# Tuning an antibody Fv against a bacterial cation-binding protein

The target is a cation-binding protein from a Magnetococcales bacterium.

Target sequence: MEKKIIPIVSELLKVQHSEILRDLIKLREQLNRPFSLKCLQKVRELLKVLDQRVLLHLTQEDQLLYPGLLTDRHPEIRKTASLFTKEMGGLGFEFSEYIHRWQSEQELIGHWDAFVADSHKIADQLLWRIDREENELFPLLEALDLN

Starting Fv: VH: QVQLQQSDAELVKPGASVKISCKASGYLVILFPIHWAKQKPEQGLEWIGYIVLYDGLTKYNEKFKGKATLTADKSSSTAYMQLNSLTSEDSAVYFCKRYGFDHWGQGTTLTVSS VL: DIQMTQSPASLSVSVGETVTITCRASENIGKFLAWYQQKQGKSPQLLVYAASSLADGVPSRFSGSGSGTQYSLKINSLQSEDFGSYYCQHFSWRGLTFGGGTRLEIK

Predicted starting complex, target first:
Amino acid sequence: MEKKIIPIVSELLKVQHSEILRDLIKLREQLNRPFSLKCLQKVRELLKVLDQRVLLHLTQEDQLLYPGLLTDRHPEIRKTASLFTKEMGGLGFEFSEYIHRWQSEQELIGHWDAFVADSHKIADQLLWRIDREENELFPLLEALDLN
Amino acid sequence: QVQLQQSDAELVKPGASVKISCKASGYLVILFPIHWAKQKPEQGLEWIGYIVLYDGLTKYNEKFKGKATLTADKSSSTAYMQLNSLTSEDSAVYFCKRYGFDHWGQGTTLTVSS
Amino acid sequence: DIQMTQSPASLSVSVGETVTITCRASENIGKFLAWYQQKQGKSPQLLVYAASSLADGVPSRFSGSGSGTQYSLKINSLQSEDFGSYYCQHFSWRGLTFGGGTRLEIK
Repeated sequence: MEKKIIPIVSELLKVQHSEILRDLIKLREQLNRPFSLKCLQKVRELLKVLDQRVLLHLTQEDQLLYPGLLTDRHPEIRKTASLFTKEMGGLGFEFSEYIHRWQSEQELIGHWDAFVADSHKIADQLLWRIDREENELFPLLEALDLN
Repeated sequence: QVQLQQSDAELVKPGASVKISCKASGYLVILFPIHWAKQKPEQGLEWIGYIVLYDGLTKYNEKFKGKATLTADKSSSTAYMQLNSLTSEDSAVYFCKRYGFDHWGQGTTLTVSS
Repeated sequence: DIQMTQSPASLSVSVGETVTITCRASENIGKFLAWYQQKQGKSPQLLVYAASSLADGVPSRFSGSGSGTQYSLKINSLQSEDFGSYYCQHFSWRGLTFGGGTRLEIK
């Protein structure tokens, strides 16, 4: 049962990676500008979209993909999944904290520099996780599925 | 399986301009920043800037504003760096690098010589 | 702007010795720190990523440690192929920052 789900799940996750990366490009564009009310409005809209996409994506990975991979028959997959869980498994909580703090317009206006700093940190964690999954985990899953 | 292939070494005269290329391959490569770095002989690495191929968004190290111009050809997945008003201080190896811990180009040696 | 201070700038050591190279960041950079080895005329080669994780194919005599603003690369039982230059590197959404490098030479 688990053997047939991995290729389909990785293709879905790759599409979600592309969507999240495009959202992060839009966020980076706004954060490279001086603060303005127009920038604030765009940021608030982006945070709502990013919250929905990232929450779904990390829930699928942390509650479905990684638990399944930790019990995979291939030792290489179990080792990689264990490593990634240890290094990156806290991202869902960190992202939720980031969204919770910055969903308030009053917090954004009053603490814009802190928001920019937090956004850099969360963006780096998302980019790094996507990079590791795309270049280390997914190729491993695809190679072992073929053999 | 990100791969970065840079253009060949250049020998140029002071005052000229040069354009170095970095062809990227790999899934989603156009959505990650492509960085450029300079390394003078027997010296350390300096960050020049990055470009995102998808939309052409750039950011520069202030030291290199006016010296370097980053551009992209999205359809060929190629990043370009143009260096202007060359002097002997611009003689170096220039690397492109994709965001993350790995994925370096092989380097392009630029020699500025009278 | 993040500054990375790497020390020492050079070391002259014998095969078999233990070497420690350090890197200090001007602010907390977390796990976004790598160590690279660079041989003359080559691209940097990844040794350690995420501060302490050893890259595939890198001998176990290499190890990385540290967090926050202080990081170290340790080479136990130095081998002749370990001579060359070493760099710490921080990467972020803002850009890349490199340490000044350490030239490791045979005594």

Every structure and binding outcome here is a prediction, with no measurement behind it.

## The surface around Trp128

The first round puts phenylalanine in place of L:Tyr49. (H: and L: mark the antibody's heavy and light chains, each numbered sequentially; unprefixed residues are the target's.) This framework tyrosine only grazes Leu83, Glu87, Trp128 and Arg132. Against the starting Fv, our initial working design, the variant is predicted to bind far more weakly.

It has no reliably modelled bound position. The mutation removes only a hydroxyl, which suggests that a polar tip matters beside these charged target residues.

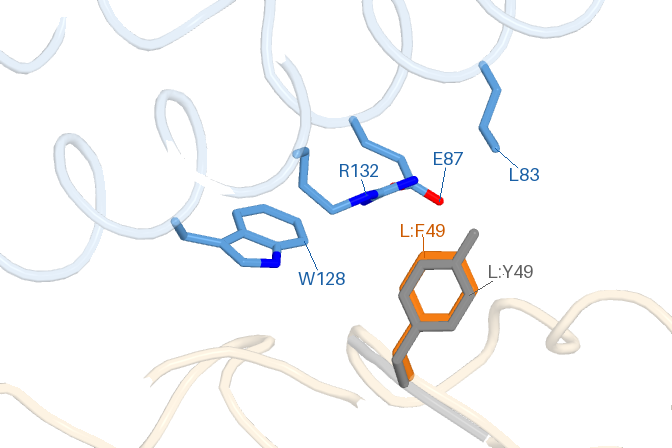
Phenylalanine in place of L:Tyr49 near Leu83, Glu87, Trp128 and Arg132, with the old side chain gray, the new one orange and target residues blue. Throughout, dashed lines are the polar contacts of just the one model drawn; the discussion ignores those that don't recur across predictions.

Next comes histidine in place of H:Phe101, a CDR-H3 residue resting against Trp128. There is reason to expect that this makes binding weaker. The histidine merely brushes Arg132 and Glu136, while L:Phe91 picks up contact with Trp128. A smaller, more polar ring is probably a poorer partner for that broad aromatic surface.

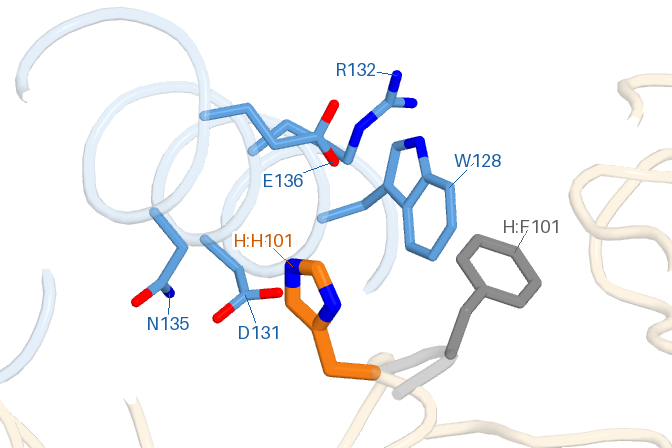
Histidine in place of H:Phe101, with Trp128, Arg132 and Glu136.

## CDR-H1 and the helix carrying Leu21

Round three tries tyrosine in place of H:Leu28, which lies against Leu21 and Glu134. Assessed by computation, the variant binds far less strongly than the working design. No dependable pose emerges, so it is only a guess that the long, rigid ring fits badly where leucine sits.

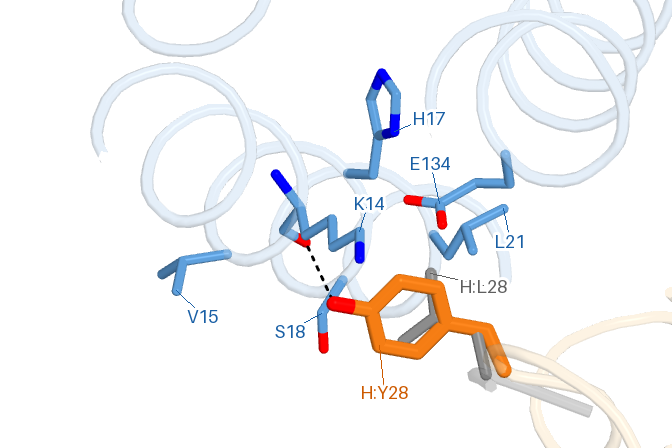
Tyrosine in place of H:Leu28, with Lys14, Ser18, Leu21 and Glu134.

Along the same loop, valine goes in place of H:Leu31, which touches Ser18 and Leu21. Once it is introduced, the predicted interaction weakens sharply, and the Fv's placement becomes uncertain. Valine is hydrophobic too, but it is shorter and branches closer to the backbone, so it may fail to reach the helix.

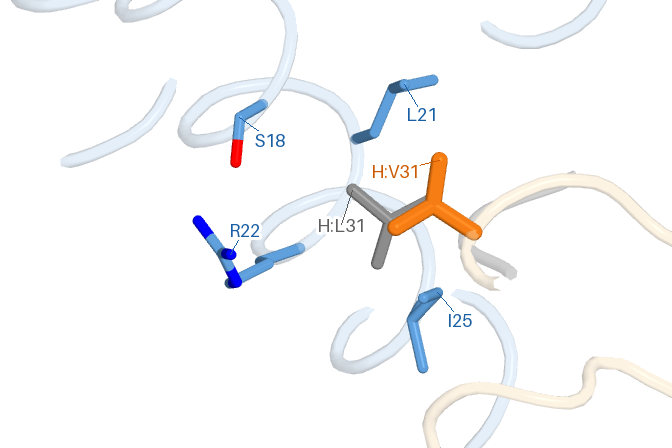
Valine in place of H:Leu31, laid onto the earlier design's pose beside Ser18, Leu21, Arg22 and Ile25.

Round five puts serine in place of H:Leu31, again opposite Ser18 and Leu21. Predicted affinity is severely compromised, and no convincing bound arrangement appears. Small and polar, serine probably supplies too little of the nonpolar surface that leucine presents to the target.

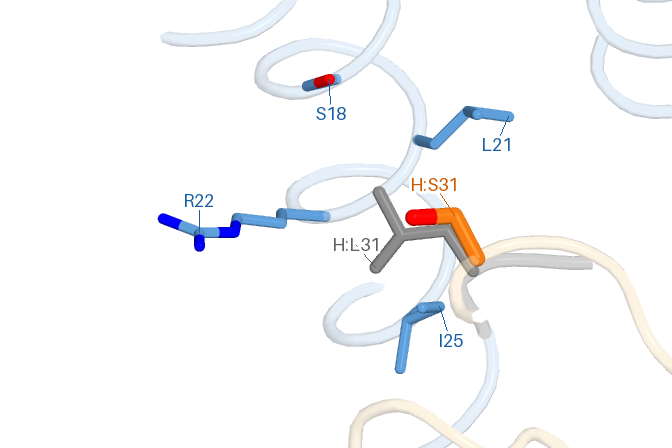
Serine in place of H:Leu31, with Ser18, Leu21, Arg22 and Ile25.

Next door, glutamate goes in place of H:Ile30, which has no lasting contact with the target. As a result, predicted affinity is gained, and the mutation enters the working design.

The glutamate makes no lasting contact either. Meanwhile H:Tyr27 lets go of Lys14 and Glu134, and H:Leu28 of Leu21, so the contacts do not explain the gain. One possibility is that this position faces water, where a charge is more comfortable than a hydrocarbon.

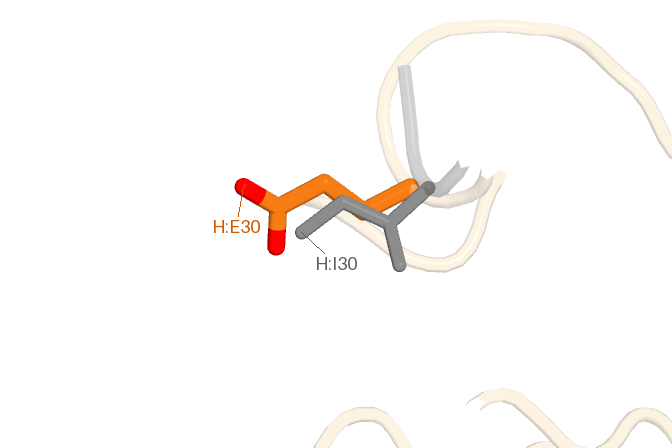
Glutamate in place of H:Ile30, with no target residue near enough to draw.

On that background, round seven tries lysine in place of H:Leu31, which still meets Ser18 and Leu21. Compared with the working design, the variant is expected to bind much more weakly.

Lysine hydrogen-bonds to both the side chain and backbone of Ser18 and lies along Leu21 and Ile25. H:Tyr27 also regains Glu134, and H:Leu28 regains Leu21. The likely trouble is the cost of pulling a charge out of water beside a hydrophobic patch, which extra contacts need not repay.

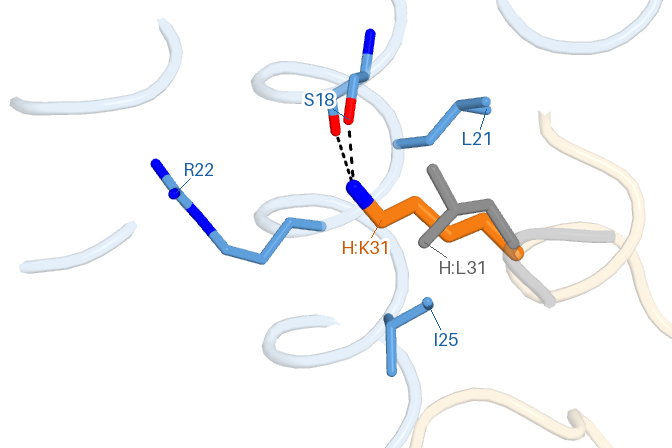
Lysine in place of H:Leu31, with Ser18, Leu21, Arg22 and Ile25.

## CDR-H2 at Arg28

The next mutation is phenylalanine in place of H:Tyr50, which leans on Arg28. The calculations give reason to expect far weaker binding. The new ring still leans on Arg28, so the contacts offer no clear cause. The tyrosine does hydrogen-bond to Arg28 in the starting complex, hinting at a role for its hydroxyl, although that bond is not seen in the working design.

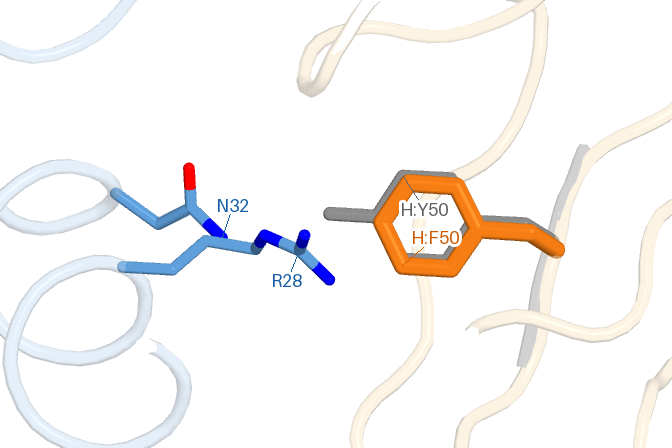
Phenylalanine in place of H:Tyr50, with Arg28 and Asn32.

## The CDR3 loops along His120 to Trp128

Round nine puts tryptophan in place of H:Tyr99, which hydrogen-bonds to Asp124 and sits against Leu127. In the model, this variant binds far more strongly than the working design, and the tryptophan is carried forward alongside H:Glu30.

The larger ring spreads across Asp124, Leu127 and Trp128, and L:Tyr49 gains a hydrogen bond to Glu87. Fuller coverage of this largely hydrophobic stretch of helix plausibly explains the improvement. Tryptophan also retains a hydrogen-bond donor, and further models of it show a bond to Asp124.

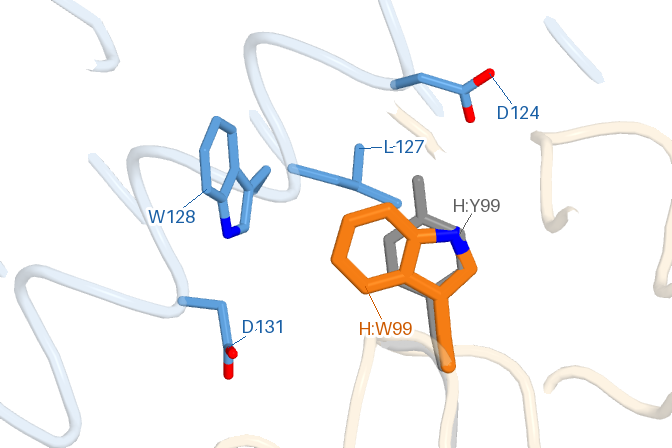
Tryptophan in place of H:Tyr99, with Asp124, Leu127, Trp128 and Asp131.

In CDR-L3, glutamate goes in place of L:Arg94, which contacts His120. With the charge reversed, the modelled interaction strengthens, and this mutation joins the working design.

Glutamate keeps the His120 contact, while neighbouring L:Trp93 loses touch with the target's Leu31. No new bond accounts for the result. A negative charge may simply suit the surroundings of His120 and Lys121 better than a positive one.

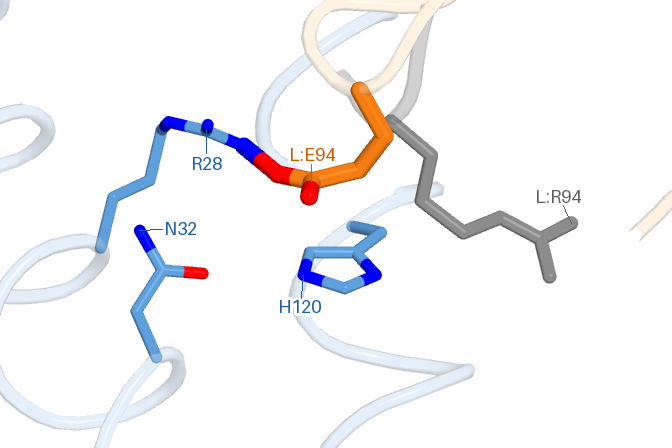
Glutamate in place of L:Arg94, with Arg28, Asn32 and His120.

## The Leu21 and Ile25 patch

Round eleven tries phenylalanine in place of H:Leu31, which now touches Ser18, Leu21 and Ile25. Predicted affinity is essentially unaltered, so leucine stays.

The ring holds on to Leu21 and Ile25 and trades Ser18 for Arg22. Taken with valine, serine and lysine, this suggests that the position needs a nonpolar side chain with at least leucine's reach, whether aliphatic or aromatic.

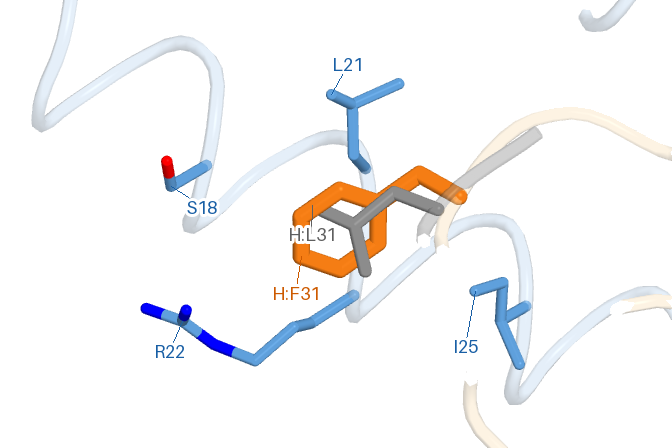
Phenylalanine in place of H:Leu31, with Ser18, Leu21, Arg22 and Ile25.

## CDR-L3 between Arg28 and His120

Next is aspartate in place of L:Glu94, which rests on His120. Computed affinity is neither appreciably gained nor lost, and the working design keeps glutamate. Aspartate makes the same contact despite being one carbon shorter, consistent with charge mattering more than length here.

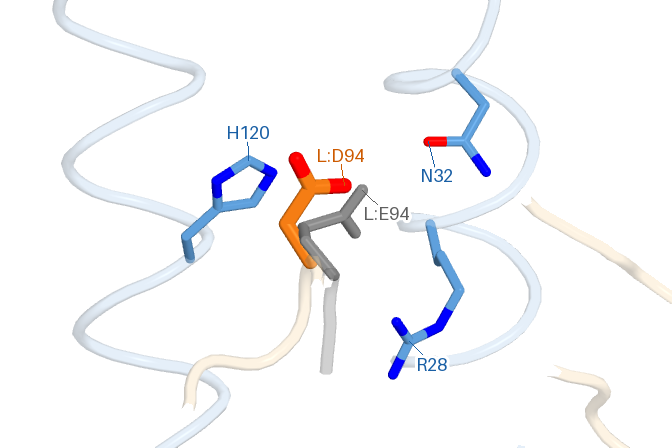
Aspartate in place of L:Glu94, with Arg28, Asn32 and His120.

Round thirteen puts tyrosine in place of L:Trp93, whose ring meets Ile25 and Arg28 while its backbone hydrogen-bonds to Asp124. Variant and working design are predicted to bind about equally, so tryptophan remains.

Tyrosine preserves the backbone bond and the Arg28 contact, reaches His120, and both touches and hydrogen-bonds to Asn32. Elsewhere L:Tyr49 gains contact with Arg132, but H:Trp99 loses its bond to Asp124 and L:Glu94 leaves His120. The gains and losses appear to cancel.

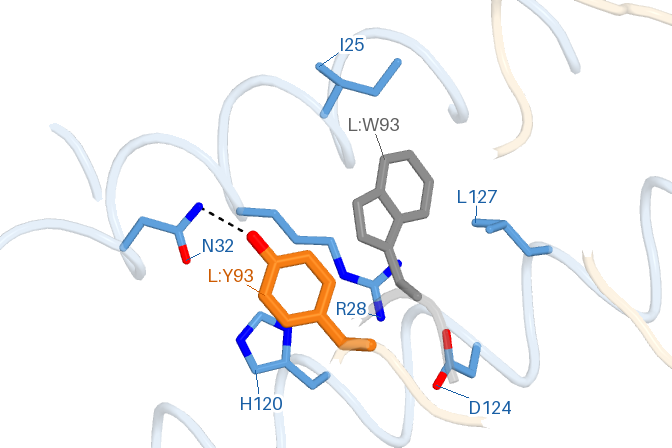
Tyrosine in place of L:Trp93, with Ile25, Arg28, Asn32, His120 and Asp124.

## The heavy chain at Ile25 and Leu127

Back in CDR-H2, alanine goes in place of H:Val52, which only skims Ile25 in the working design. There is reason to expect much weaker binding from this mutation.

Alanine makes a glancing contact with Arg28, and the effects spread: H:Leu31 loses Ser18, H:Phe32 loses Leu21 and H:Tyr54 loses Arg22. A new salt bridge between L:Glu27 and Lys121 apparently fails to compensate. The valine may act as a support that keeps neighbouring side chains aimed at the helix.

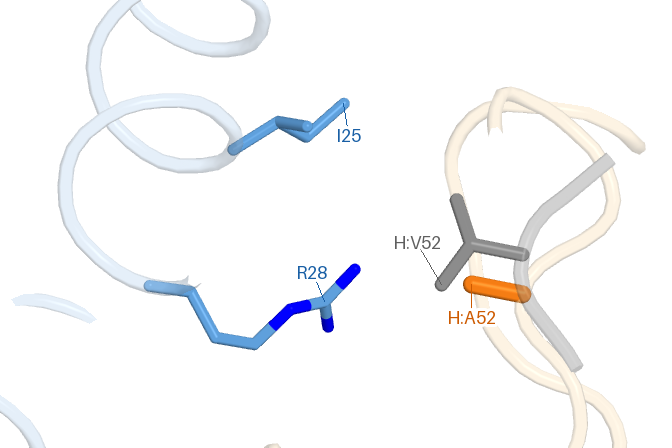
Alanine in place of H:Val52, with Ile25 and Arg28.

Round fifteen tries asparagine in place of H:Phe32, which spans Leu21, Leu127 and Asp131. As modelled, the variant binds less strongly than the working design. Asparagine scarcely reaches Leu127 and Asp131, and H:Trp99 loses its hydrogen bond to Asp124. A small amide probably cannot fill the nonpolar space between the two target leucines.

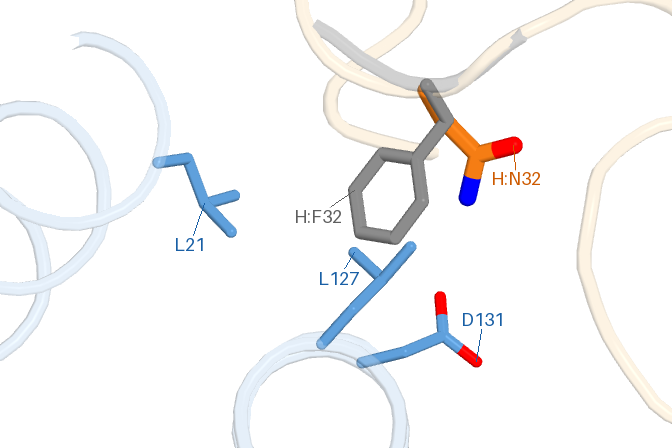
Asparagine in place of H:Phe32, with Leu21, Leu127 and Asp131.

## The interface as a whole

The best design combines glutamate in place of H:Ile30, tryptophan in place of H:Tyr99 and glutamate in place of L:Arg94. It is predicted to bind far better than the starting Fv, with a confidently modelled interface.

Final Fv: VH: QVQLQQSDAELVKPGASVKISCKASGYLVELFPIHWAKQKPEQGLEWIGYIVLYDGLTKYNEKFKGKATLTADKSSSTAYMQLNSLTSEDSAVYFCKRWGFDHWGQGTTLTVSS VL: DIQMTQSPASLSVSVGETVTITCRASENIGKFLAWYQQKQGKSPQLLVYAASSLADGVPSRFSGSGSGTQYSLKINSLQSEDFGSYYCQHFSWEGLTFGGGTRLEIK

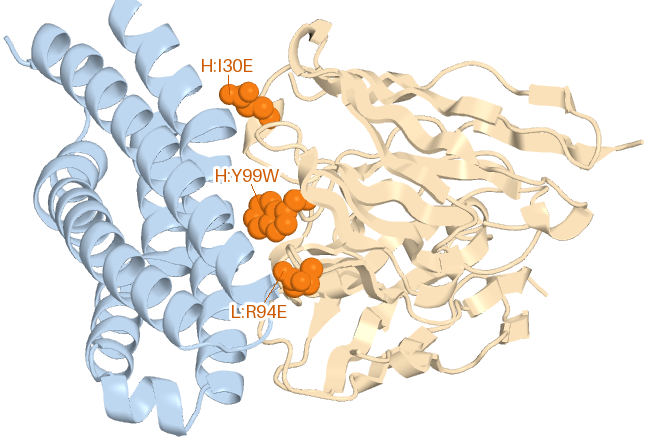
The whole final complex, with the target pale blue, the Fv pale orange and the side chains that differ from the start as orange spheres.

The predictions favor a binder that surrounds Leu127 and Trp128 with aromatic rings. Tryptophan at H:99 and phenylalanine at H:32 and H:101 are preferred over the alternatives tried, with L:Phe32 and L:Tyr49 completing the cluster. Polar links border it: H:Arg98 forms a salt bridge with Asp131, H:Trp99 and the backbone of L:Trp93 bond to Asp124, and L:Tyr49 and L:Lys31 bond to Glu87.

At Leu21 and Ile25, they favor leucine or phenylalanine at H:31, with valine kept at H:52. Tryptophan and tyrosine serve about equally at L:93, as do glutamate and aspartate at L:94. Glutamate is preferred to isoleucine at H:30, though it has no steady target partner.

The same predictions argue against short or charged side chains at H:31, smaller polar replacements for H:Phe32 and H:Phe101, and tyrosine at H:28. They also warn against trimming H:Val52 or removing the hydroxyl from L:Tyr49 or H:Tyr50, however modest those residues' contacts may look.